# Minibinder mutations against a Bacteroidota thioredoxin domain-containing protein

A loop cysteine, the first of a Cys-X-X-Cys motif, marked the binding site on this thioredoxin domain-containing protein from Bacteroidota.

Target sequence: MQPKTEKITVKSLDGNTLNLMDIYRGKPLLILFFNIHCLGCVGRAIPLAYDYLQEFKDLNVVAIHTTFGKEMISKDDILNLFTMKELPFPIYFDIEKTNYETFECEGTPHWILLDKEGNPTRSIFGSQDGSQTRLIYALEELTRESE

Starting binder: RLRRRIERAARAYERLERELAEAGRRSPELRRKGEKLMRRLASGEPAAEVMRDFSEEVDDKRVILAAARILFEAAIYSPEEMEILQEIIEEAAQ

The predicted pose of the binder on its target:
């Protein structure tokens, strides 16, 4: 059993430091780790994450952008993914890959699912059909219990 | 709600799947290499690295050219990666 997550420190797109557990504890939280130069992230995982947010009523969905190498990714780079510059769900920057490493992400996209108490229940790498089937099952399990 | 850049990337992903599937019907080896390429891209590995490896493992220049062009046209990659994709396109077109 993995330990309860007490702290997920990120930067907002405006540069403010936040702890996501202060914001999202109390409901299941799906975290998508992604990179804007990753085709599987932009072309598949982000649309899927939006679909999950729409399909699962008592679910919080957020994304954390992980920067690799010497990339310099700005707020505008993130907003330019979306024509209306409207985010489909909250998007944050990791701080020097701290959360990526803490959750032992295998690359991008990577999905972390926390229950309402902050316990990690799934850690899934990729956006392939097999991985998403496992994720959907877990989402059904966690959100069914909020009734 | 999701927008043109996301839609362009999704279409590129689908086009690439179709292109590699068509090529794989010609060769079991090419099918395996195409499946490997798609798995690495779906797992978020840098496209430039994935395509460079693919171009070195595959002898079919038409498939290399098609795949590299699709990734280039998706237009989501860093300037460095776009340069590498362009190089692969130029090499495959010779």
């Amino acid at each position: 059993m993995q330990p309860k997550t007490e702290k997920i420190t990120v930067k907002s797109l405006d540069g403010n430091t936040l702890n996501l557990m202060d914001i999202y504890r109390g409901k299941p939280l799906l975290i998508l780790f992604f990179n804007i130069h990753c085709l599987g992230c932009v072309g598949r995982a982000i649309p899927l994450a939006y679909d999950y947010l729409q399909e699962f009523k008592d679910l919080n969905v957020v994304a954390i952008h992980t920067t690799f190498g010497k990339e310099m990714i700005s707020k505008d780079d993130i907003l330019n993914l979306f024509t209306m510059k409207e985010l489909p769900f909250p998007i944050y920057f990791d701080i020097e890959k701290t959360n990526y490493e803490t959750f032992e992400c295998e690359g991008t996209p990577h999905w972390i699912l926390l229950d309402k108490e902050g316990n990690p229940t799934r850690s899934i790498f990729g956006s392939q059909d097999g991985s998403q089937t496992r994720l959907i099952y877990a989402l059904e399990e966690l959100t069914r219990e909020s009734e | 709600r999701l927008r043109r850049r996301i839609e362009r990337a999704a279409r590129a992903y689908e086009r690439l799947e179709r292109e590699l599937a068509e090529a794989g019907r010609r060769s079991p080896e090419l099918r395996r290499k195409g499946e490997k390429l798609m798995r690495r891209l779906a797992s978020g590995e840098p496209a430039a690295e994935v395509m460079r490896d693919f171009s070195e493992e595959v002898d079919d220049k038409r498939v290399i050219l098609a795949a590299a062009r699709i990734l280039f046209e998706a237009a989501i990659y860093s300037p460095e990666e776009m340069e590498i994709l362009q190089e692969i396109i130029e090499e495959a077109a010779q």

Every structure and binding outcome here was predicted from a model, and none was measured. Each candidate carried binder mutations made on the reference, the best design up to that point.

## p.Ala9Val and p.Gly44Leu

Predicted affinity decreased sharply with p.Ala9Val and p.Gly44Leu. In the binder, Ala9 of helix 1 had touched target Val42, and loop Gly44 had shared a backbone hydrogen bond with target Thr108. The candidate could not be placed reliably, leaving the cause unresolved.

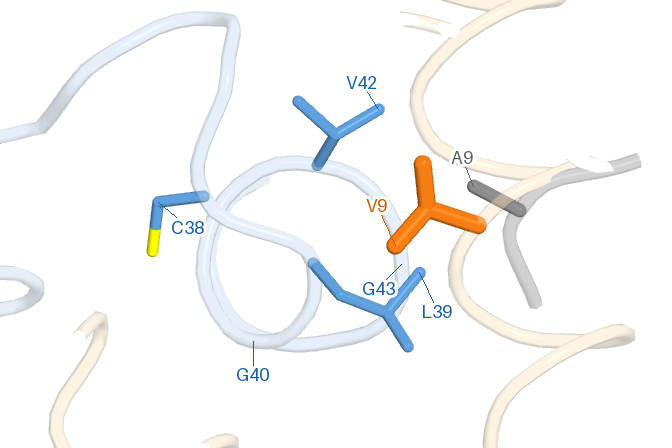
p.Ala9Val on the earlier pose (old side chain gray, new orange), near target Leu39 and Val42 (blue). Each close-up shows one of several predicted models, with close polar atoms joined by dashes; the text counts only contacts that most of the models share.

## p.Tyr13Arg and p.Tyr77His

Combining p.Tyr13Arg and p.Tyr77His greatly decreased predicted affinity. Binder Tyr13 had rested against target Leu39 and Arg44, and binder Tyr77 against target His37. No dependable complex emerged, possibly because aromatic packing was lost or the arginines repelled.

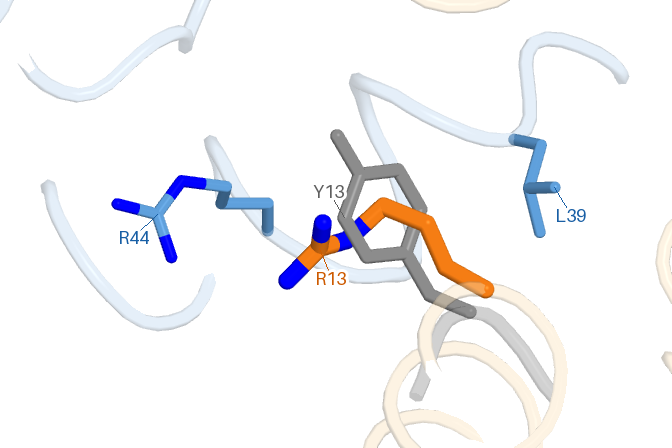
p.Tyr13Arg beside target Leu39 and Arg44.

## p.Arg39Pro and p.Ser43Val

With p.Arg39Pro and p.Ser43Val, predicted affinity barely moved. Neither residue at binder position 39 made lasting contact. The loop valine met target Gly107, replacing serine's contacts with target Phe125 and the Thr108 backbone, which thus seemed dispensable.

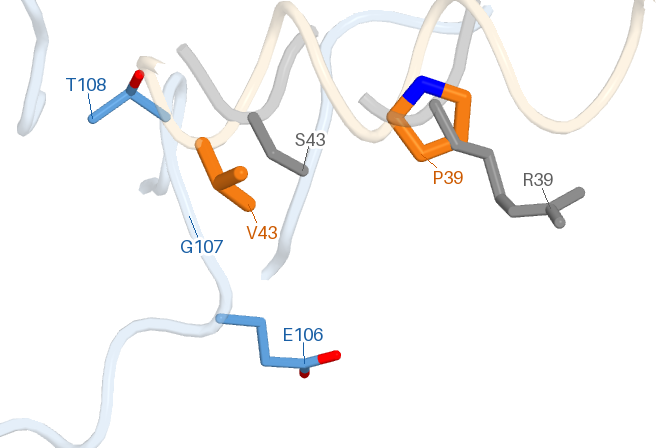
p.Ser43Val and p.Arg39Pro near target Gly107 and Thr108, with the old binder on the new pose.

## p.Arg3Asn

The mutation p.Arg3Asn increased predicted affinity. In the binder's opening loop, arginine had lain against target Phe82, Thr83 and Met84. Asparagine contacted target Leu81 through Thr83 and hydrogen-bonded to the Phe82 backbone, while the backbones of binder residues 2 and 3 bonded to target Thr83. A short amide apparently suited close pairing of the loops, and this candidate became the reference.

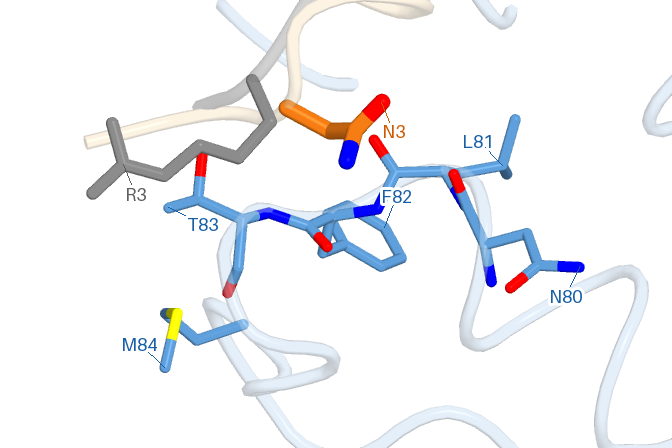
p.Arg3Asn along target Leu81, Phe82 and Thr83.

## p.Ala10Ser

Predicted affinity was essentially unchanged by p.Ala10Ser. Serine kept helix 1 against target Gly43 and added a hydrogen bond to its backbone. Binder Ile6 meanwhile lost target Ile46 and Phe82, perhaps cancelling any benefit.

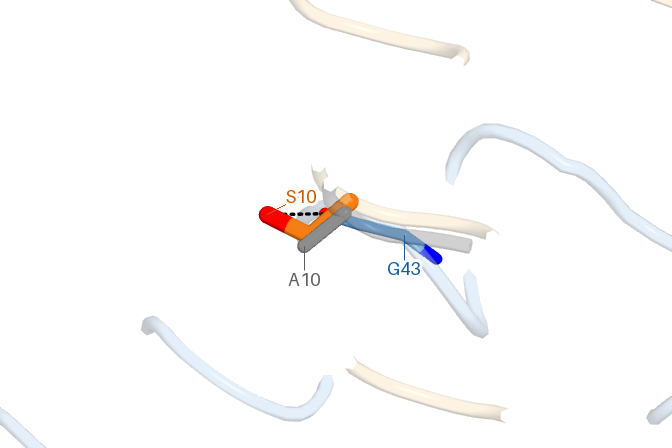
p.Ala10Ser facing target Gly43.

## p.Arg39Lys and p.Glu81Asp

The charge-preserving pair p.Arg39Lys and p.Glu81Asp left predicted affinity about level. Lysine in helix 2 only grazed target Gln128, where arginine had packed, and binder position 81 made no persistent contact either way. Both positions appeared peripheral.

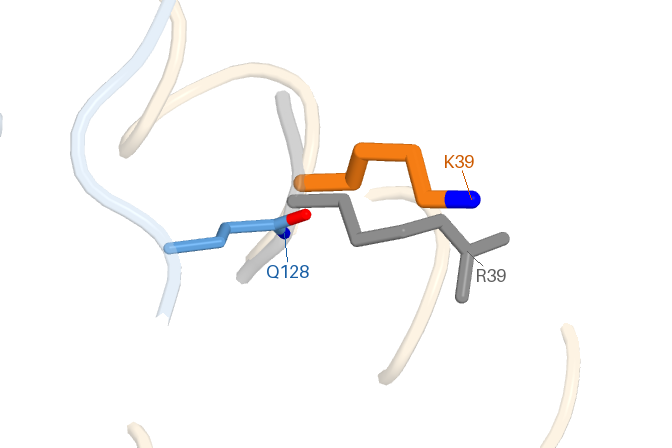
p.Arg39Lys near target Gln128.

## p.Arg5His and p.Ile6Phe

Together, p.Arg5His and p.Ile6Phe decreased predicted affinity. Binder position 5 traded a faint contact with target Asn80 for one with Leu81. Phenylalanine met the same hydrophobic target patch as isoleucine: Val42, Ile46, Pro47, Leu81 and Phe82. Such similar contacts did not explain the decrease.

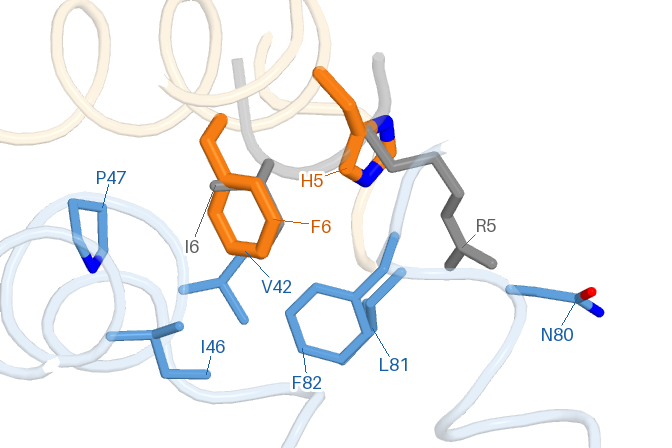
p.Ile6Phe and p.Arg5His by target Pro47, Leu81 and Phe82.

## p.Leu2Tyr and p.Ile76His

The mutations p.Leu2Tyr and p.Ile76His brought a large decrease in predicted affinity. Binder Leu2 had nestled against target Pro47, Phe82 and Pro88, and binder Ile76 against target Leu39. More polar rings may have fitted these nonpolar surfaces poorly, but the modelled arrangement was too uncertain to tell.

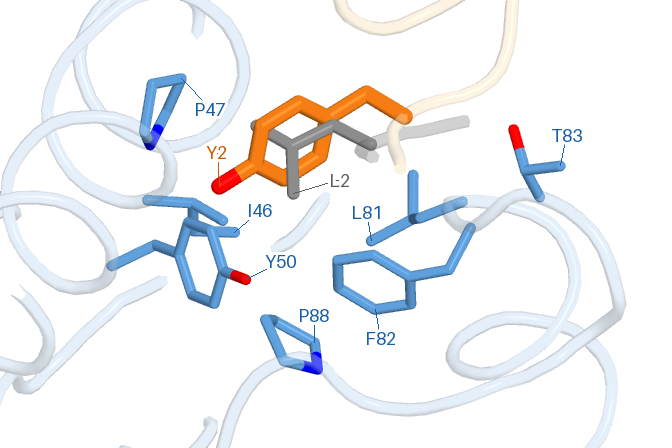
p.Leu2Tyr among target Pro47, Phe82 and Pro88.

## p.Gly44Arg and p.Ser78Pro

With the loop mutations p.Gly44Arg and p.Ser78Pro, predicted affinity increased. Binder position 44 exchanged its backbone bond to target Thr108 for packing on target Phe68, an aromatic partner suited to arginine's flat, charged tip. Proline settled against target His37, which serine had only brushed, and binder Leu2 reached target Tyr50. Either mutation could have been responsible, and both entered the reference.

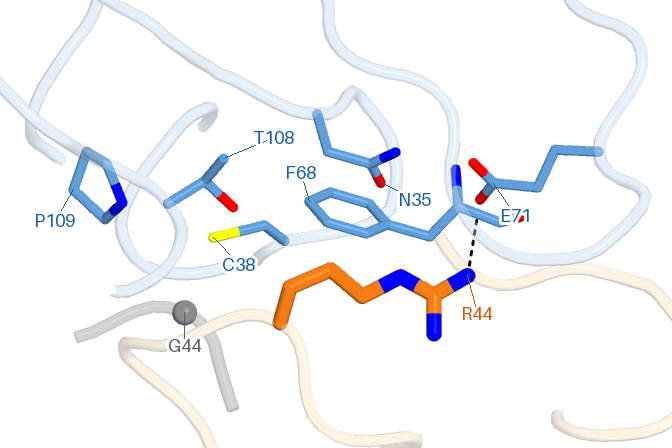
p.Gly44Arg near target Phe68 and Thr108.

## p.Leu2Arg and p.Asn3Leu

Introducing p.Leu2Arg and p.Asn3Leu decreased predicted affinity. Neither new residue held on to the target, so Leu2's hydrophobic packing and Asn3's hydrogen bonds both vanished from the binder. Reversing the loop's nonpolar-then-polar pattern probably mismatched it to the surface.

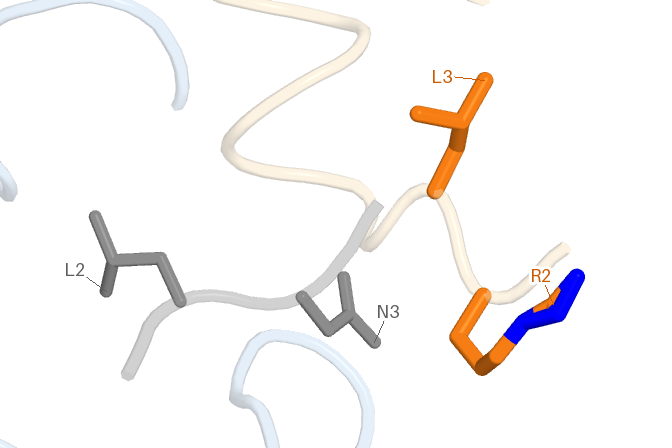
p.Leu2Arg and p.Asn3Leu, with the old binder on the new pose and no target residue close enough to draw.

## p.Ala10Ser and p.Ile76Leu

When p.Ala10Ser was paired with p.Ile76Leu, predicted affinity decreased. Serine again bonded to target Gly43, and leucine touched target Val42 as well as Leu39. However, binder Leu2 lost target Tyr50 and Pro88, and binder Asn3 its bond to target Phe82. These distant losses may have outweighed the local gains.

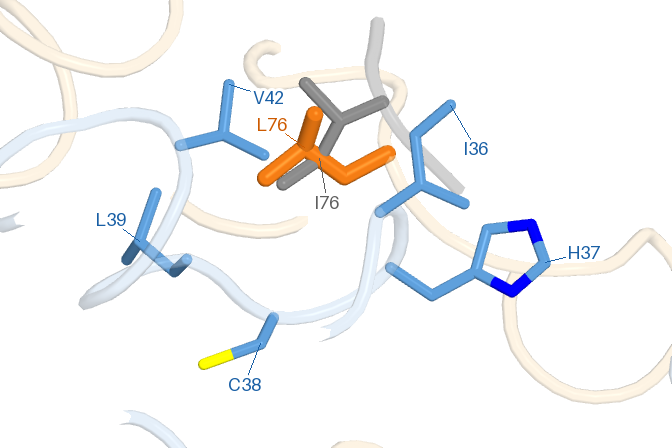
p.Ile76Leu beside target Leu39 and Val42.

## p.Ile6Val and p.Ala42Leu

For p.Ile6Val with p.Ala42Leu, predicted affinity decreased. The smaller valine kept target Pro47 and gained Val42, but no longer reached Leu81 or Phe82. Binder position 42 in helix 2, previously in glancing contact, gained a backbone bond to target Thr108, seemingly too little to compensate.

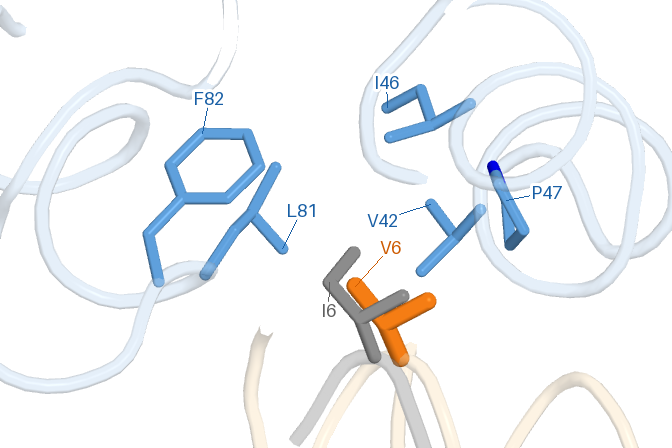
p.Ile6Val among target Val42, Pro47 and Phe82.

## p.Ala9Leu and p.Ala74Pro

The candidate carrying p.Ala9Leu and p.Ala74Pro showed a steep decrease in predicted affinity. Leucine added target Leu39 to alanine's Val42 contact, while binder Asn3 lost its bond to target Phe82. Binder position 74 had no stable contact before or after, but proline lacks a backbone NH and may have distorted helix 4.

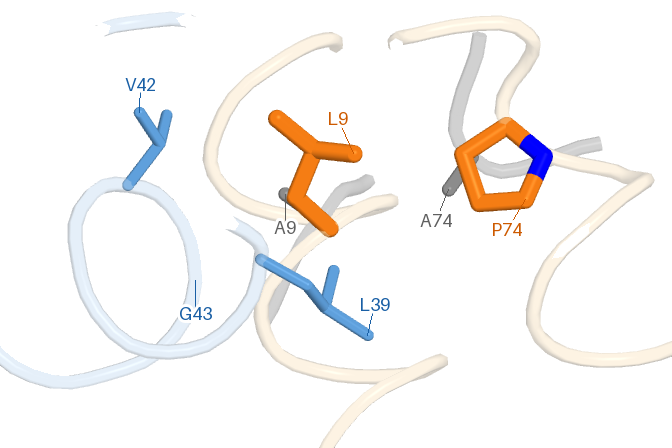
p.Ala9Leu and p.Ala74Pro with target Leu39 and Val42.

## p.Arg5Lys and p.Ala9Leu

Pairing p.Arg5Lys with p.Ala9Leu increased predicted affinity. Leucine again spanned target Leu39 and Val42, suggesting that proline had been the previous candidate's problem. Lysine kept arginine's contact with target Leu81, hydrogen-bonded to the target Asn80 backbone, and bonded through its own backbone to target Thr83.

Elsewhere, binder Glu17 formed a salt bridge with target Arg44, and binder Arg4 and Ala42 gained backbone bonds, although binder Asn3 lost its bonds to target Leu81 and Phe82. Both mutations were carried forward, their separate shares unknown.

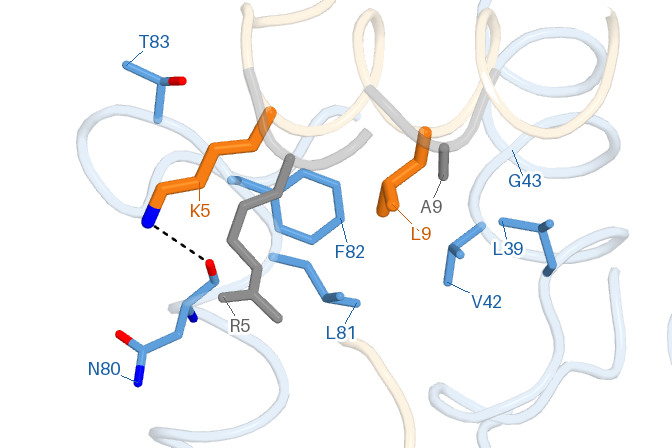
p.Arg5Lys and p.Ala9Leu facing target Leu39, Val42, Asn80 and Thr83.

## p.Leu9Gln

On its own, p.Leu9Gln greatly decreased predicted affinity. Glutamine retained target Val42 but lost Leu39. Binder Ala10 also left target Gly43, and the salt bridge broke. A polar amide on this hydrophobic spot plausibly unsettled helix 1.

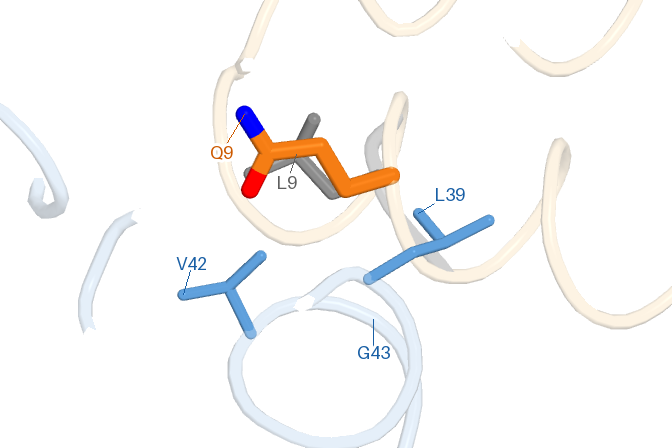
p.Leu9Gln by target Leu39, Val42 and Gly43.

## p.Asn3Val and p.Tyr13Arg

After p.Asn3Val and p.Tyr13Arg, predicted affinity decreased sharply, and no trustworthy placement remained. Valine lacked the amide that had bonded to target Thr83, while arginine replaced a ring covering target Leu39, Gly40, Gly43 and Arg44. Both candidates containing p.Tyr13Arg fared badly, although neither isolated it.

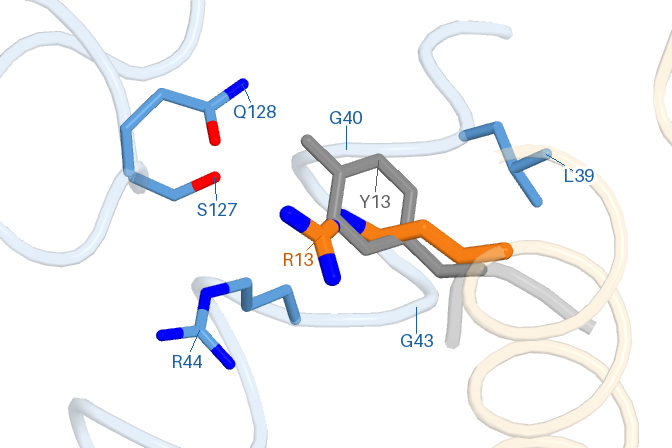
p.Tyr13Arg near target Leu39, Gly43 and Arg44.

## p.Arg3Asn, p.Arg5Lys, p.Ala9Leu, p.Gly44Arg and p.Ser78Pro

The best design combined these mutations, with a large increase in predicted affinity over the start.

Final binder: RLNRKIERLARAYERLERELAEAGRRSPELRRKGEKLMRRLASREPAAEVMRDFSEEVDDKRVILAAARILFEAAIYPPEEMEILQEIIEEAAQ

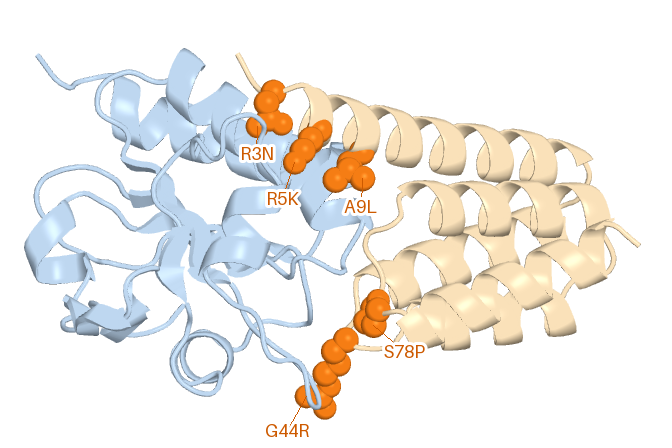
The final complex, with the target pale blue, the binder pale orange and mutated side chains as orange spheres.

Overall, the predictions favored an interface carried by the binder's opening loop and helix 1. Aliphatic side chains suited binder positions 2 and 6, around target Pro47, and position 9, across target Leu39 and Val42. Binder Asn3 and Lys5 supplied hydrogen bonds along target Asn80 to Thr83. A small binder residue at 10, a tyrosine at 13 and an acid at 17 complemented target Gly43 and Arg44. In the other binder loops, Arg44 met target Phe68, while Ile76 and Pro78 covered target His37.

The predictions disfavored glutamine at binder position 9. Less certainly, because the mutations came in pairs, they also argued against resizing binder Ile6, replacing Leu2, Tyr13 or Ile76, making position 3 hydrophobic, or putting proline into helix 4.